Biochemist: The target is a bacterial TipAS antibiotic-recognition domain-containing protein, possibly just one domain of it, and the design is a 64-residue minibinder.

Target sequence: MHKLSKEYLAECVQALDIEQTDSLSSTDNWAHVNKTLVHQDWDILYKKLAEYVDETAVNNESVQALMKEHFEIACRFYIPSKKAYIGMAIFYNQNEDMKKFHNSYHPAMVEYLGDAIVYYADNNL

Starting binder: MLTEKERKRLQERLDALVRLIFMLIFEAGEVAYGSNSPEGEKKEDKALEEAIAEAERVRAKLKQ

A model of the two together, with the target as the first chain:
């Protein structure tokens, strides 16, 4: 994620903001999303992902299979564009509460997840 | 009628609110509001309801 230009990162944040705002307004404030199920599914995913953080590159096929699941959970809200999905990684890394949340699974989780999101987006979106 | 400066400010506020709503649904609220207890869960639910209501008010202003 640190290899991306500041201009491209800004485009990703903008894409996230536009897409989330449009989705929220068009779906009656994400009324279709099962909050409890999303939390449970991401908790299971992050516990699995935590096992890879210390020794496994983000391009590993098992890690990327977990990233497909991560993307599919995000798709329950709306289908993010490539830039918007990368924008989520930026948001997680810049928001203190999201950093703290993700890093409760592993101290380097939010950075690892961000890099894994960028790789997944570049190769699949 | 909104000026360009006012419209930009409202849009930035809306973007921040939408990210907050996403965060609260994602359960980062346990970290932010201590929702590992019934009291914390109730506080998180109230924060989510308030954020949604404020986002609706801001969206309404932006449509004018």
């Amino acid at each position: 994620m640190h290899k991306l230009s500041k201009e491209y990162l800004a485009e990703c944040v903008q894409a996230l903001d536009i897409e989330q705002t449009d989705s929220l307004s068009s779906t009656d404030n994400w009324a279709h999303v099962n909050k409890t199920l999303v939390h449970q599914d991401w908790d299971i995913l992050y516990k699995k992902l935590a096992e890879y953080v210390d020794e496994t590159a983000v391009n590993n096929e098992s890690v990327q299979a977990l990233m497909k699941e991560h993307f599919e959970i995000a798709c329950r809200f709306y289908i993010p564009s490539k830039k918007a999905y990368i924008g989520m990684a930026i948001f997680y890394n810049q928001n203190e509460d999201m950093k703290k949340f993700h890093n409760s699974y592993h101290p380097a989780m939010v950075e690892y997840l961000g890099d894994a999101i960028v790789y997944y987006a570049d190769n699949n979106l | 009628m909104l000026t360009e400066k006012e419209r930009k400010r409202l849009q930035e506020r809306l973007d921040a609110l939408v990210r907050l709503i996403f965060m609260l649904i994602f359960e980062a609220g346990e970290v932010a509001y201590g929702s590992n207890s019934p009291e914390g869960e109730k506080k998180e639910d109230k924060a989510l309801e308030e954020a949604i209501a404020e986002a609706e008010r801001v969206r309404a202003k932006l449509k004018q």

Where do they meet?

Structural biologist: At a mostly helical site, where binder helix 1 lies against the target's hydrophobic L24, W30, W42, F77, M88 and M98. The target's charged D17, K35 and D97 are nearby. The structures and outcomes here all come from computer predictions, with no measurement behind them. Each variant is compared with the parent sequence, meaning the best design so far.

Biochemist: Are the binder swaps A28L, E44M and E56Y together expected to increase affinity?

Structural biologist: No; a decrease is expected. In the parent sequence, helix 3 uses E44 for a salt bridge to target K35 and E56 for a hydrogen bond to target N29, while A28 in helix 2 only grazes the target. Losing polar links may hurt, but the variant has no reliable pose to inspect.

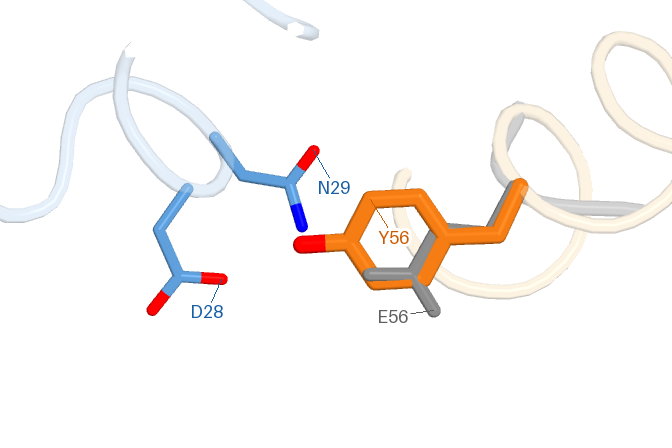
E56Y overlaid on the parent pose near target D28 and N29, with the old side chain gray, the new one orange and target residues blue. These views use one predicted model apiece and draw its polar contacts as dashes; the text follows the consensus of the predictions, so the two can differ.

Biochemist: Do I25R, F26Y and E27K make this a weaker binder?

Structural biologist: Yes, far weaker in the prediction, with no dependable placement. At the end of helix 1, I25 rests on target W30, K35 and F77, and F26 on target W42, Y92, M98 and F101. The loop residue E27 has a backbone hydrogen bond with target H39. Adding positive charge beside K35 and these nonpolar surfaces is plausibly costly.

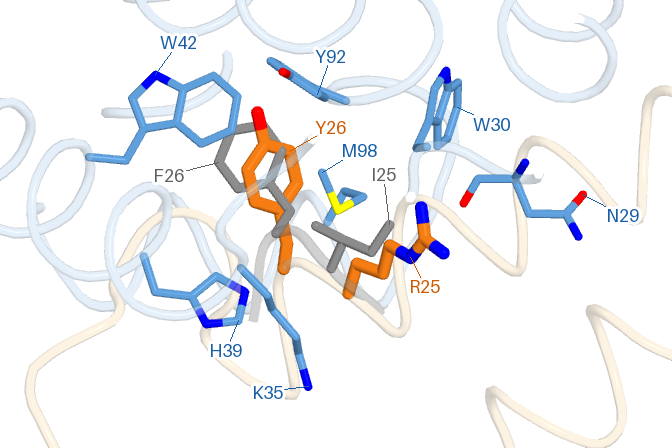
F26Y and I25R overlaid on the parent pose, with target W30, K35, W42 and Y92.

Biochemist: Say whether F22L raises binding.

Structural biologist: It doesn't; it sharply lowers predicted binding. F22, in helix 1, sits among target Q20, W30, F77 and M88. Leucine is hydrophobic too, but probably cannot replace the broad ring against those aromatic neighbors. Its own position is uncertain.

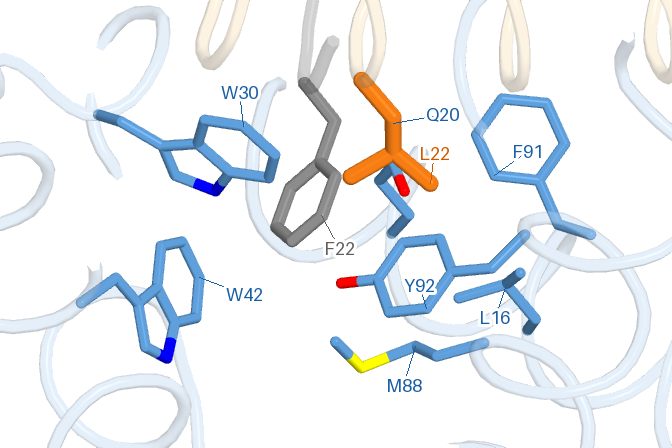
F22L among target Q20, W30, W42 and M88.

Biochemist: Is binding impaired by F26P?

Structural biologist: Yes, severely, by prediction, and no convincing complex forms. Besides its ring contacts, F26 makes a backbone hydrogen bond to target H39. Proline lacks an amide hydrogen and constrains the backbone, so it may distort this end of the helix.

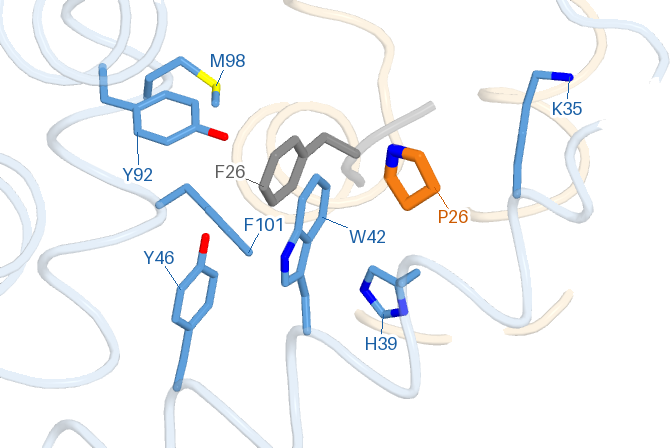
F26P beside target H39, W42, Y92 and F101.

Biochemist: What is the expected outcome of V18L, F22L and F26Y?

Structural biologist: Likely much impaired relative to the parent sequence, with the pose unresolved. V18, in helix 1, normally fits against target Q20, T21 and L24. F22L is already damaging alone, so we learn little about the other two swaps.

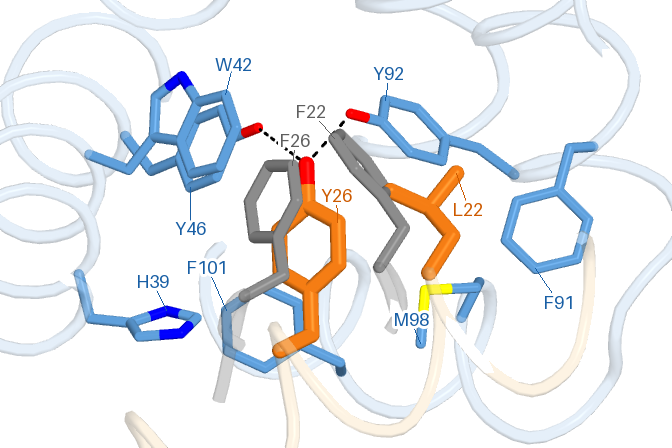
F26Y and F22L with target H39, W42, F91 and Y92.

Biochemist: Does I25M leave binding unchanged?

Structural biologist: Yes, essentially unchanged as modelled. Methionine keeps target F77, exchanges W30 and K35 for V33, and adds a backbone hydrogen bond to H39. The flexible nonpolar chain seems an even trade, so I25 stays.

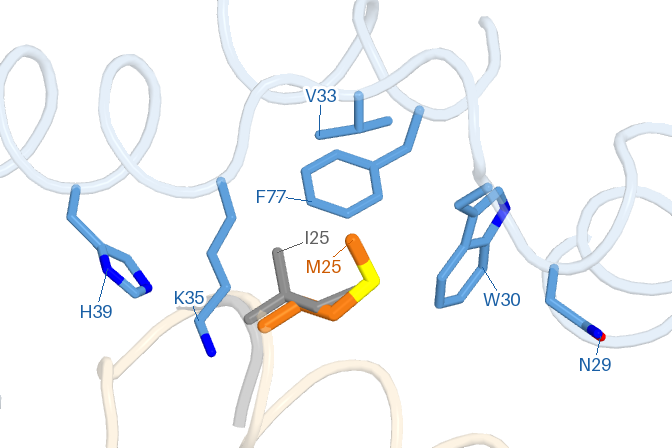
I25M near target W30, V33, H39 and F77.

Biochemist: Should V18W, I52Y and E56D increase affinity?

Structural biologist: No; a large decrease is expected. I52 and E56, in helix 3, both meet the target's loop residue N29. Bulky rings at 18 and 52 could crowd the interface, and the shorter aspartate might not reach N29, though without a trustworthy pose these remain guesses.

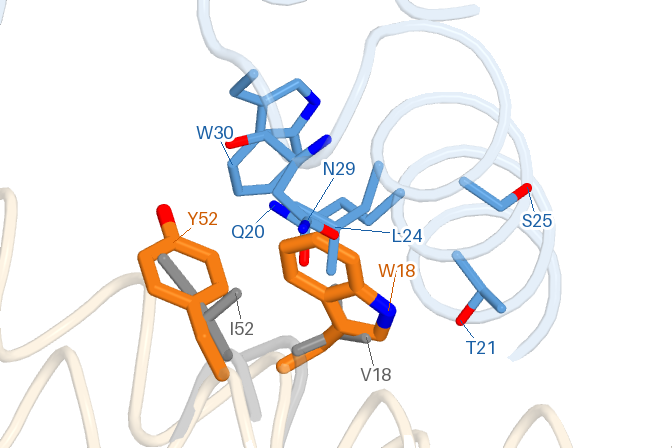
V18W and I52Y overlaid on the parent pose, with target Q20, T21, L24 and N29.

Biochemist: Does D45W weaken the binder?

Structural biologist: Yes, it is predicted to be weaker. D45, in helix 3, forms a salt bridge with target K35, which tryptophan cannot do. Either the lost charge or the added bulk could be responsible; the new arrangement is unclear.

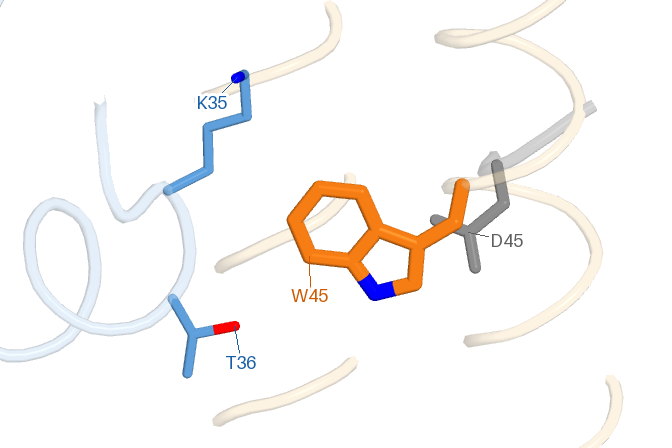
D45W beside target K35 and T36.

Biochemist: Tell me whether R19Y, F22I and R59M raise binding.

Structural biologist: They don't; computed binding falls steeply, leaving no credible pose. R19, in helix 1, pairs with target D17 and leans on F91. R59, in helix 3, touches target S25 and hydrogen-bonds to N29. Both charges disappear along with the F22 ring, so the blame cannot be divided.

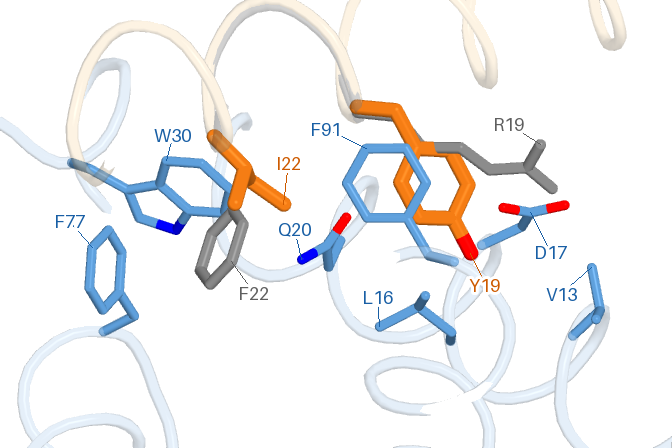
R19Y and F22I overlaid on the parent pose, with target D17, W30, F77 and F91.

Biochemist: Is binding impaired by R19F, F22Y and F26N?

Structural biologist: Yes, heavily, in the prediction. Phenylalanine cannot keep the salt bridge to target D17, and the other swaps bring polar groups into largely hydrophobic surroundings. The complex is too uncertain to show which matters.

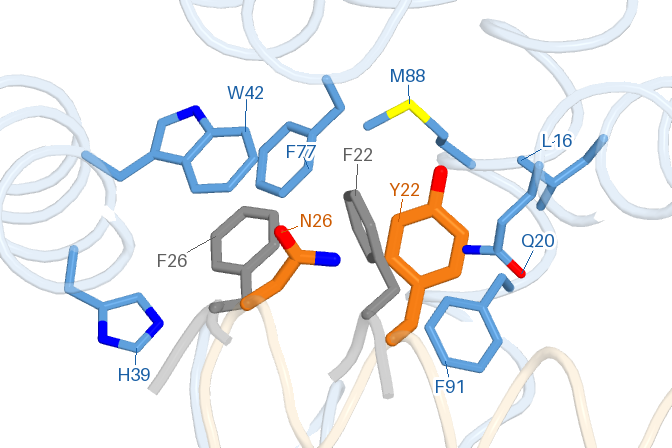
F26N and F22Y with target Q20, H39, W42 and F77.

Biochemist: What outcome is expected for D15Y?

Structural biologist: Likely improved, and it becomes the parent sequence. D15, in helix 1, puts a negative charge close to target D17. Tyrosine instead lies against target D17, I18 and T21, presumably relieving repulsion while adding packing. The gain comes even though the binder's E44 and D45 lose their bridges to target K35, and I21 loses target W30.

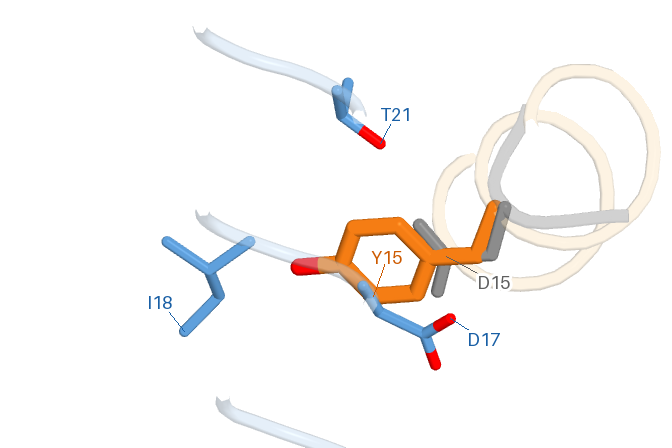
D15Y with target D17, I18 and T21.

Biochemist: Does R19L leave binding unchanged?

Structural biologist: No, predicted binding goes far down, and the binder has no settled placement. Leucine might still offer target F91 a nonpolar surface, but it cannot pair with D17. This lone swap suggests that arginine's charge and reach matter.

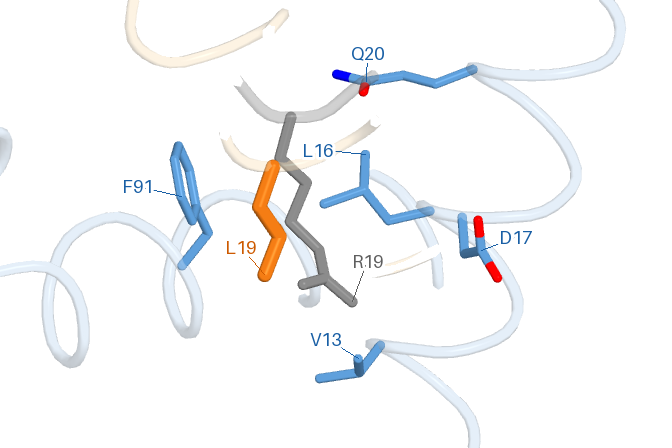
R19L near target D17, Q20 and F91.

Biochemist: Are L14V, A32V and R59V expected to increase affinity?

Structural biologist: No; a large drop is expected. L14 in helix 1 contacts target T21, R59 contacts target S25, and A32 in helix 2 just brushes target D97. Valine shortens two of these side chains and favors helices less than all three originals. Either could hurt, but no reliable structure distinguishes them.

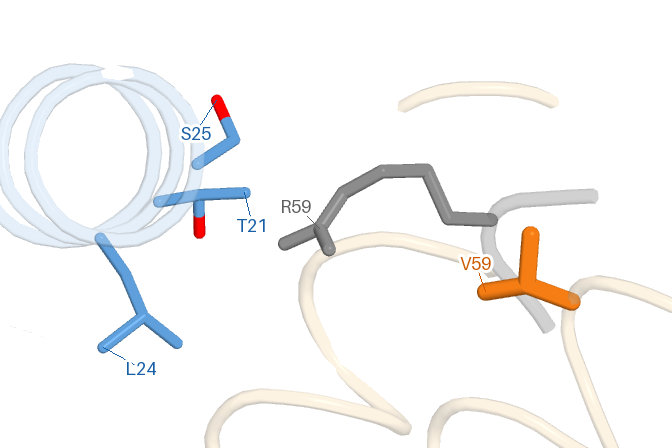
R59V overlaid on the parent pose, with target T21, L24 and S25.

Biochemist: Does E30Q make the binder weaker?

Structural biologist: No, modelled binding is about the same. In helix 2, glutamine rests against target H39, which glutamate hardly reaches. Binder Y33 gains target H39 and Q40, while binder E27 and V31 lose target F101. These shifts may cancel, and E30 stays.

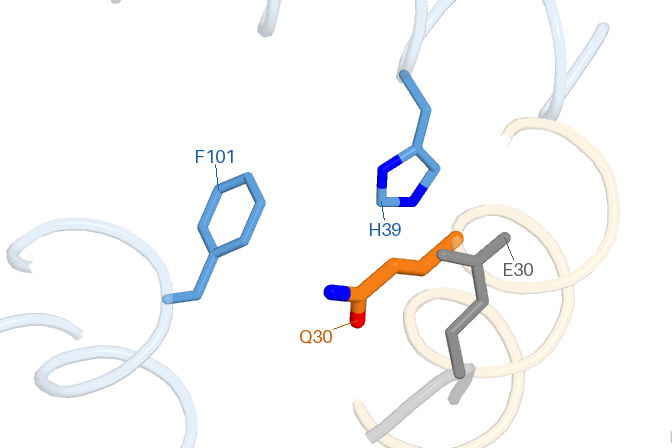
E30Q near target H39 and F101, with the parent binder overlaid on the variant's pose.

Biochemist: Say whether F26A raises binding.

Structural biologist: It does, by prediction, and the swap is kept. In the parent sequence carrying Y15, the F26 ring lies against target V33, K35, V38 and F77, away from its original partners. Alanine regains target W42 and the backbone hydrogen bond to H39, while binder I21 recovers target W30 and F22 recovers target M88. A small side chain apparently lets the whole helix seat better, so a ring with many contacts can still be dispensable.

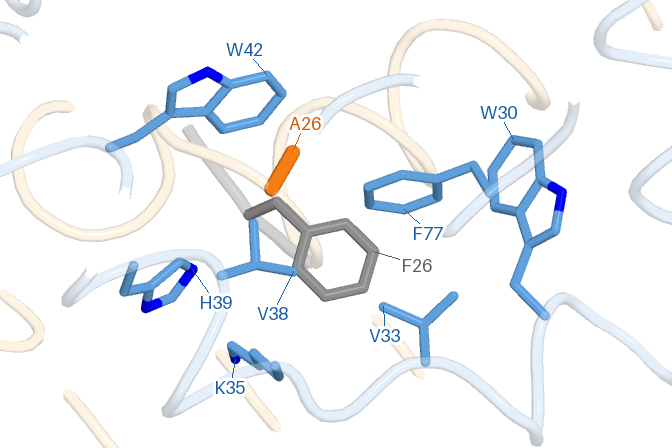
F26A with target V33, K35, V38, H39, W42 and F77.

Biochemist: Is binding impaired by F22Y?

Structural biologist: No, it is predicted to be preserved. The ring keeps target Q20, W30 and F77, though it loses M88. Nearby contacts shuffle: binder I25 loses target W30 and K35, while binder E27 gains target Y92. Set beside F22L, this suggests the aromatic ring is what counts. F22 stays.

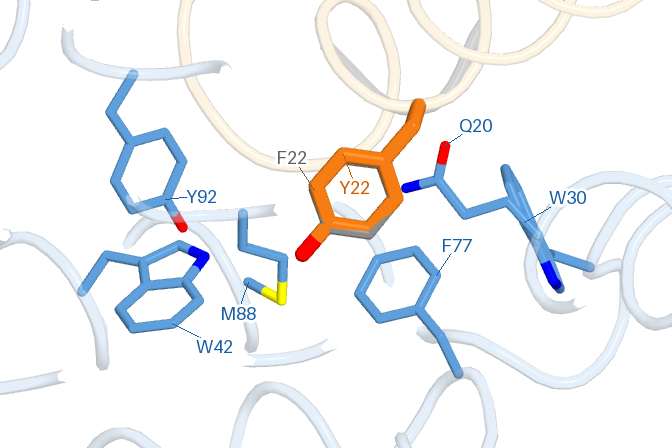
F22Y among target Q20, W30, F77 and M88.

Biochemist: Give me the expected outcome of A32Y.

Structural biologist: Likely comparable to the parent sequence. Tyrosine makes fuller contact with target D97 than alanine does, but simply covering that acidic residue seems to bring little. The swap is not kept.

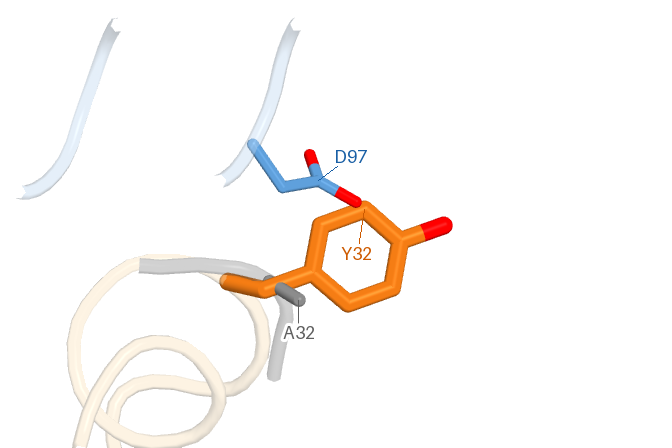
A32Y beside target D97.

Biochemist: Do E27G, A28G and A32K leave binding unchanged?

Structural biologist: No, computed binding goes up, and all three enter the parent sequence. K32 forms a salt bridge with target D97. G27 gives up glutamate's packing against target M98 and F101, and both glycines only skim the surface. Meanwhile binder F22 gains target W42 and Y92, and E30 replaces V31 against target F101. Charge pairing and a more accommodating turn could both help, but no variant separates them.

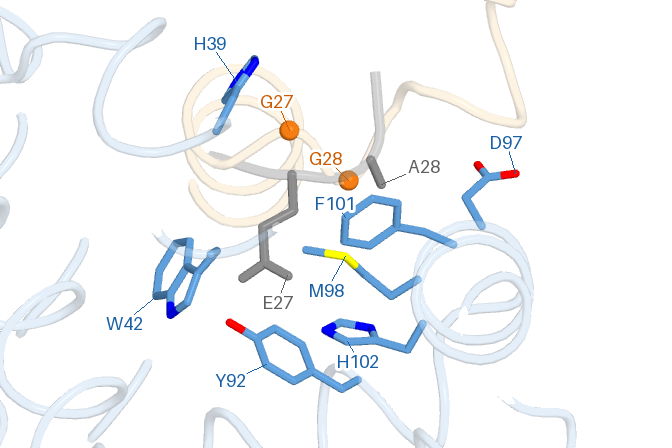
E27G and A28G with target H39, D97, M98 and F101.

Biochemist: Are R19Q, F22M and I25L expected to increase affinity?

Structural biologist: No; a large decrease is expected. Q19 still touches target F91 but loses the salt bridge to D17. M22 keeps target Q20, W30 and F77 but misses W42, M88, Y92 and M98. L25 retains isoleucine's partners, so the first two swaps are the likelier causes, in line with R19L and F22L.

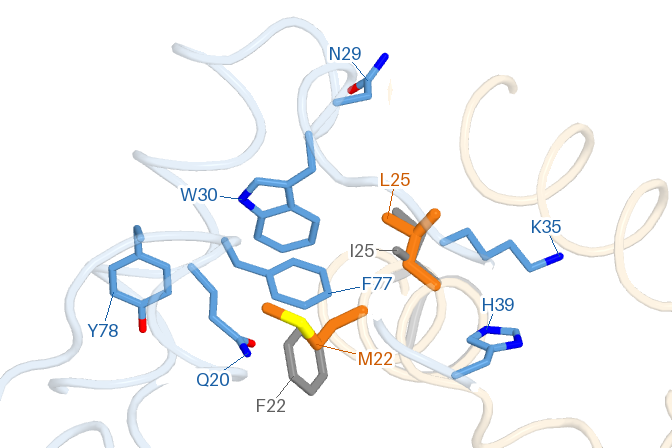
F22M and I25L with target Q20, W30, K35 and F77.

Biochemist: Which design comes out best overall?

Structural biologist: The one carrying D15Y, F26A, E27G, A28G and A32K. Its predicted binding is far better than the start's, and its interface is modelled with confidence.

Final binder: MLTEKERKRLQERLYALVRLIFMLIAGGGEVKYGSNSPEGEKKEDKALEEAIAEAERVRAKLKQ

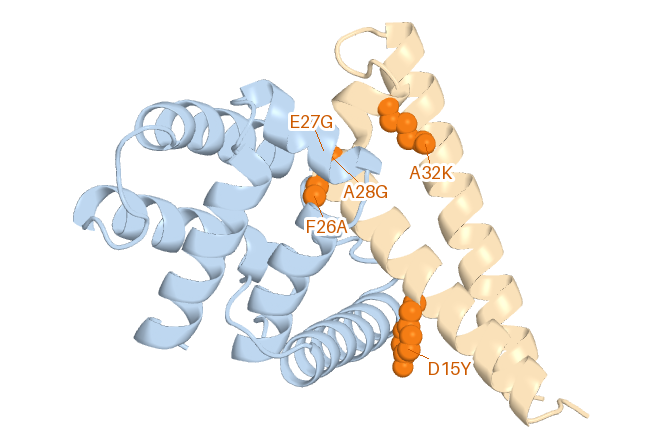
The whole final complex, with the target pale blue, the binder pale orange and side chains that differ from the start as orange spheres.

Biochemist: So what does this target want from a binder?

Structural biologist: The predictions favor an interface carried by helix 1, with an aromatic ring at binder position 22 among the target's W30, W42, F77 and Y92. Nonpolar side chains at 14, 18, 21 and 25 support it, and methionine is tolerated at 25. Near target D17, they favor arginine at 19 and tyrosine over aspartate at 15. Around the end of that helix they favor small residues: alanine at 26 and, as a package, glycines at 27 and 28 with a lysine at 32 facing target D97.

They argue against leucine at 19 or 22, proline at 26 and tryptophan at 45. Positive charges at 25 and 27, and bulky rings at 18 and 52, also look unfavorable, though that evidence comes only from combined swaps.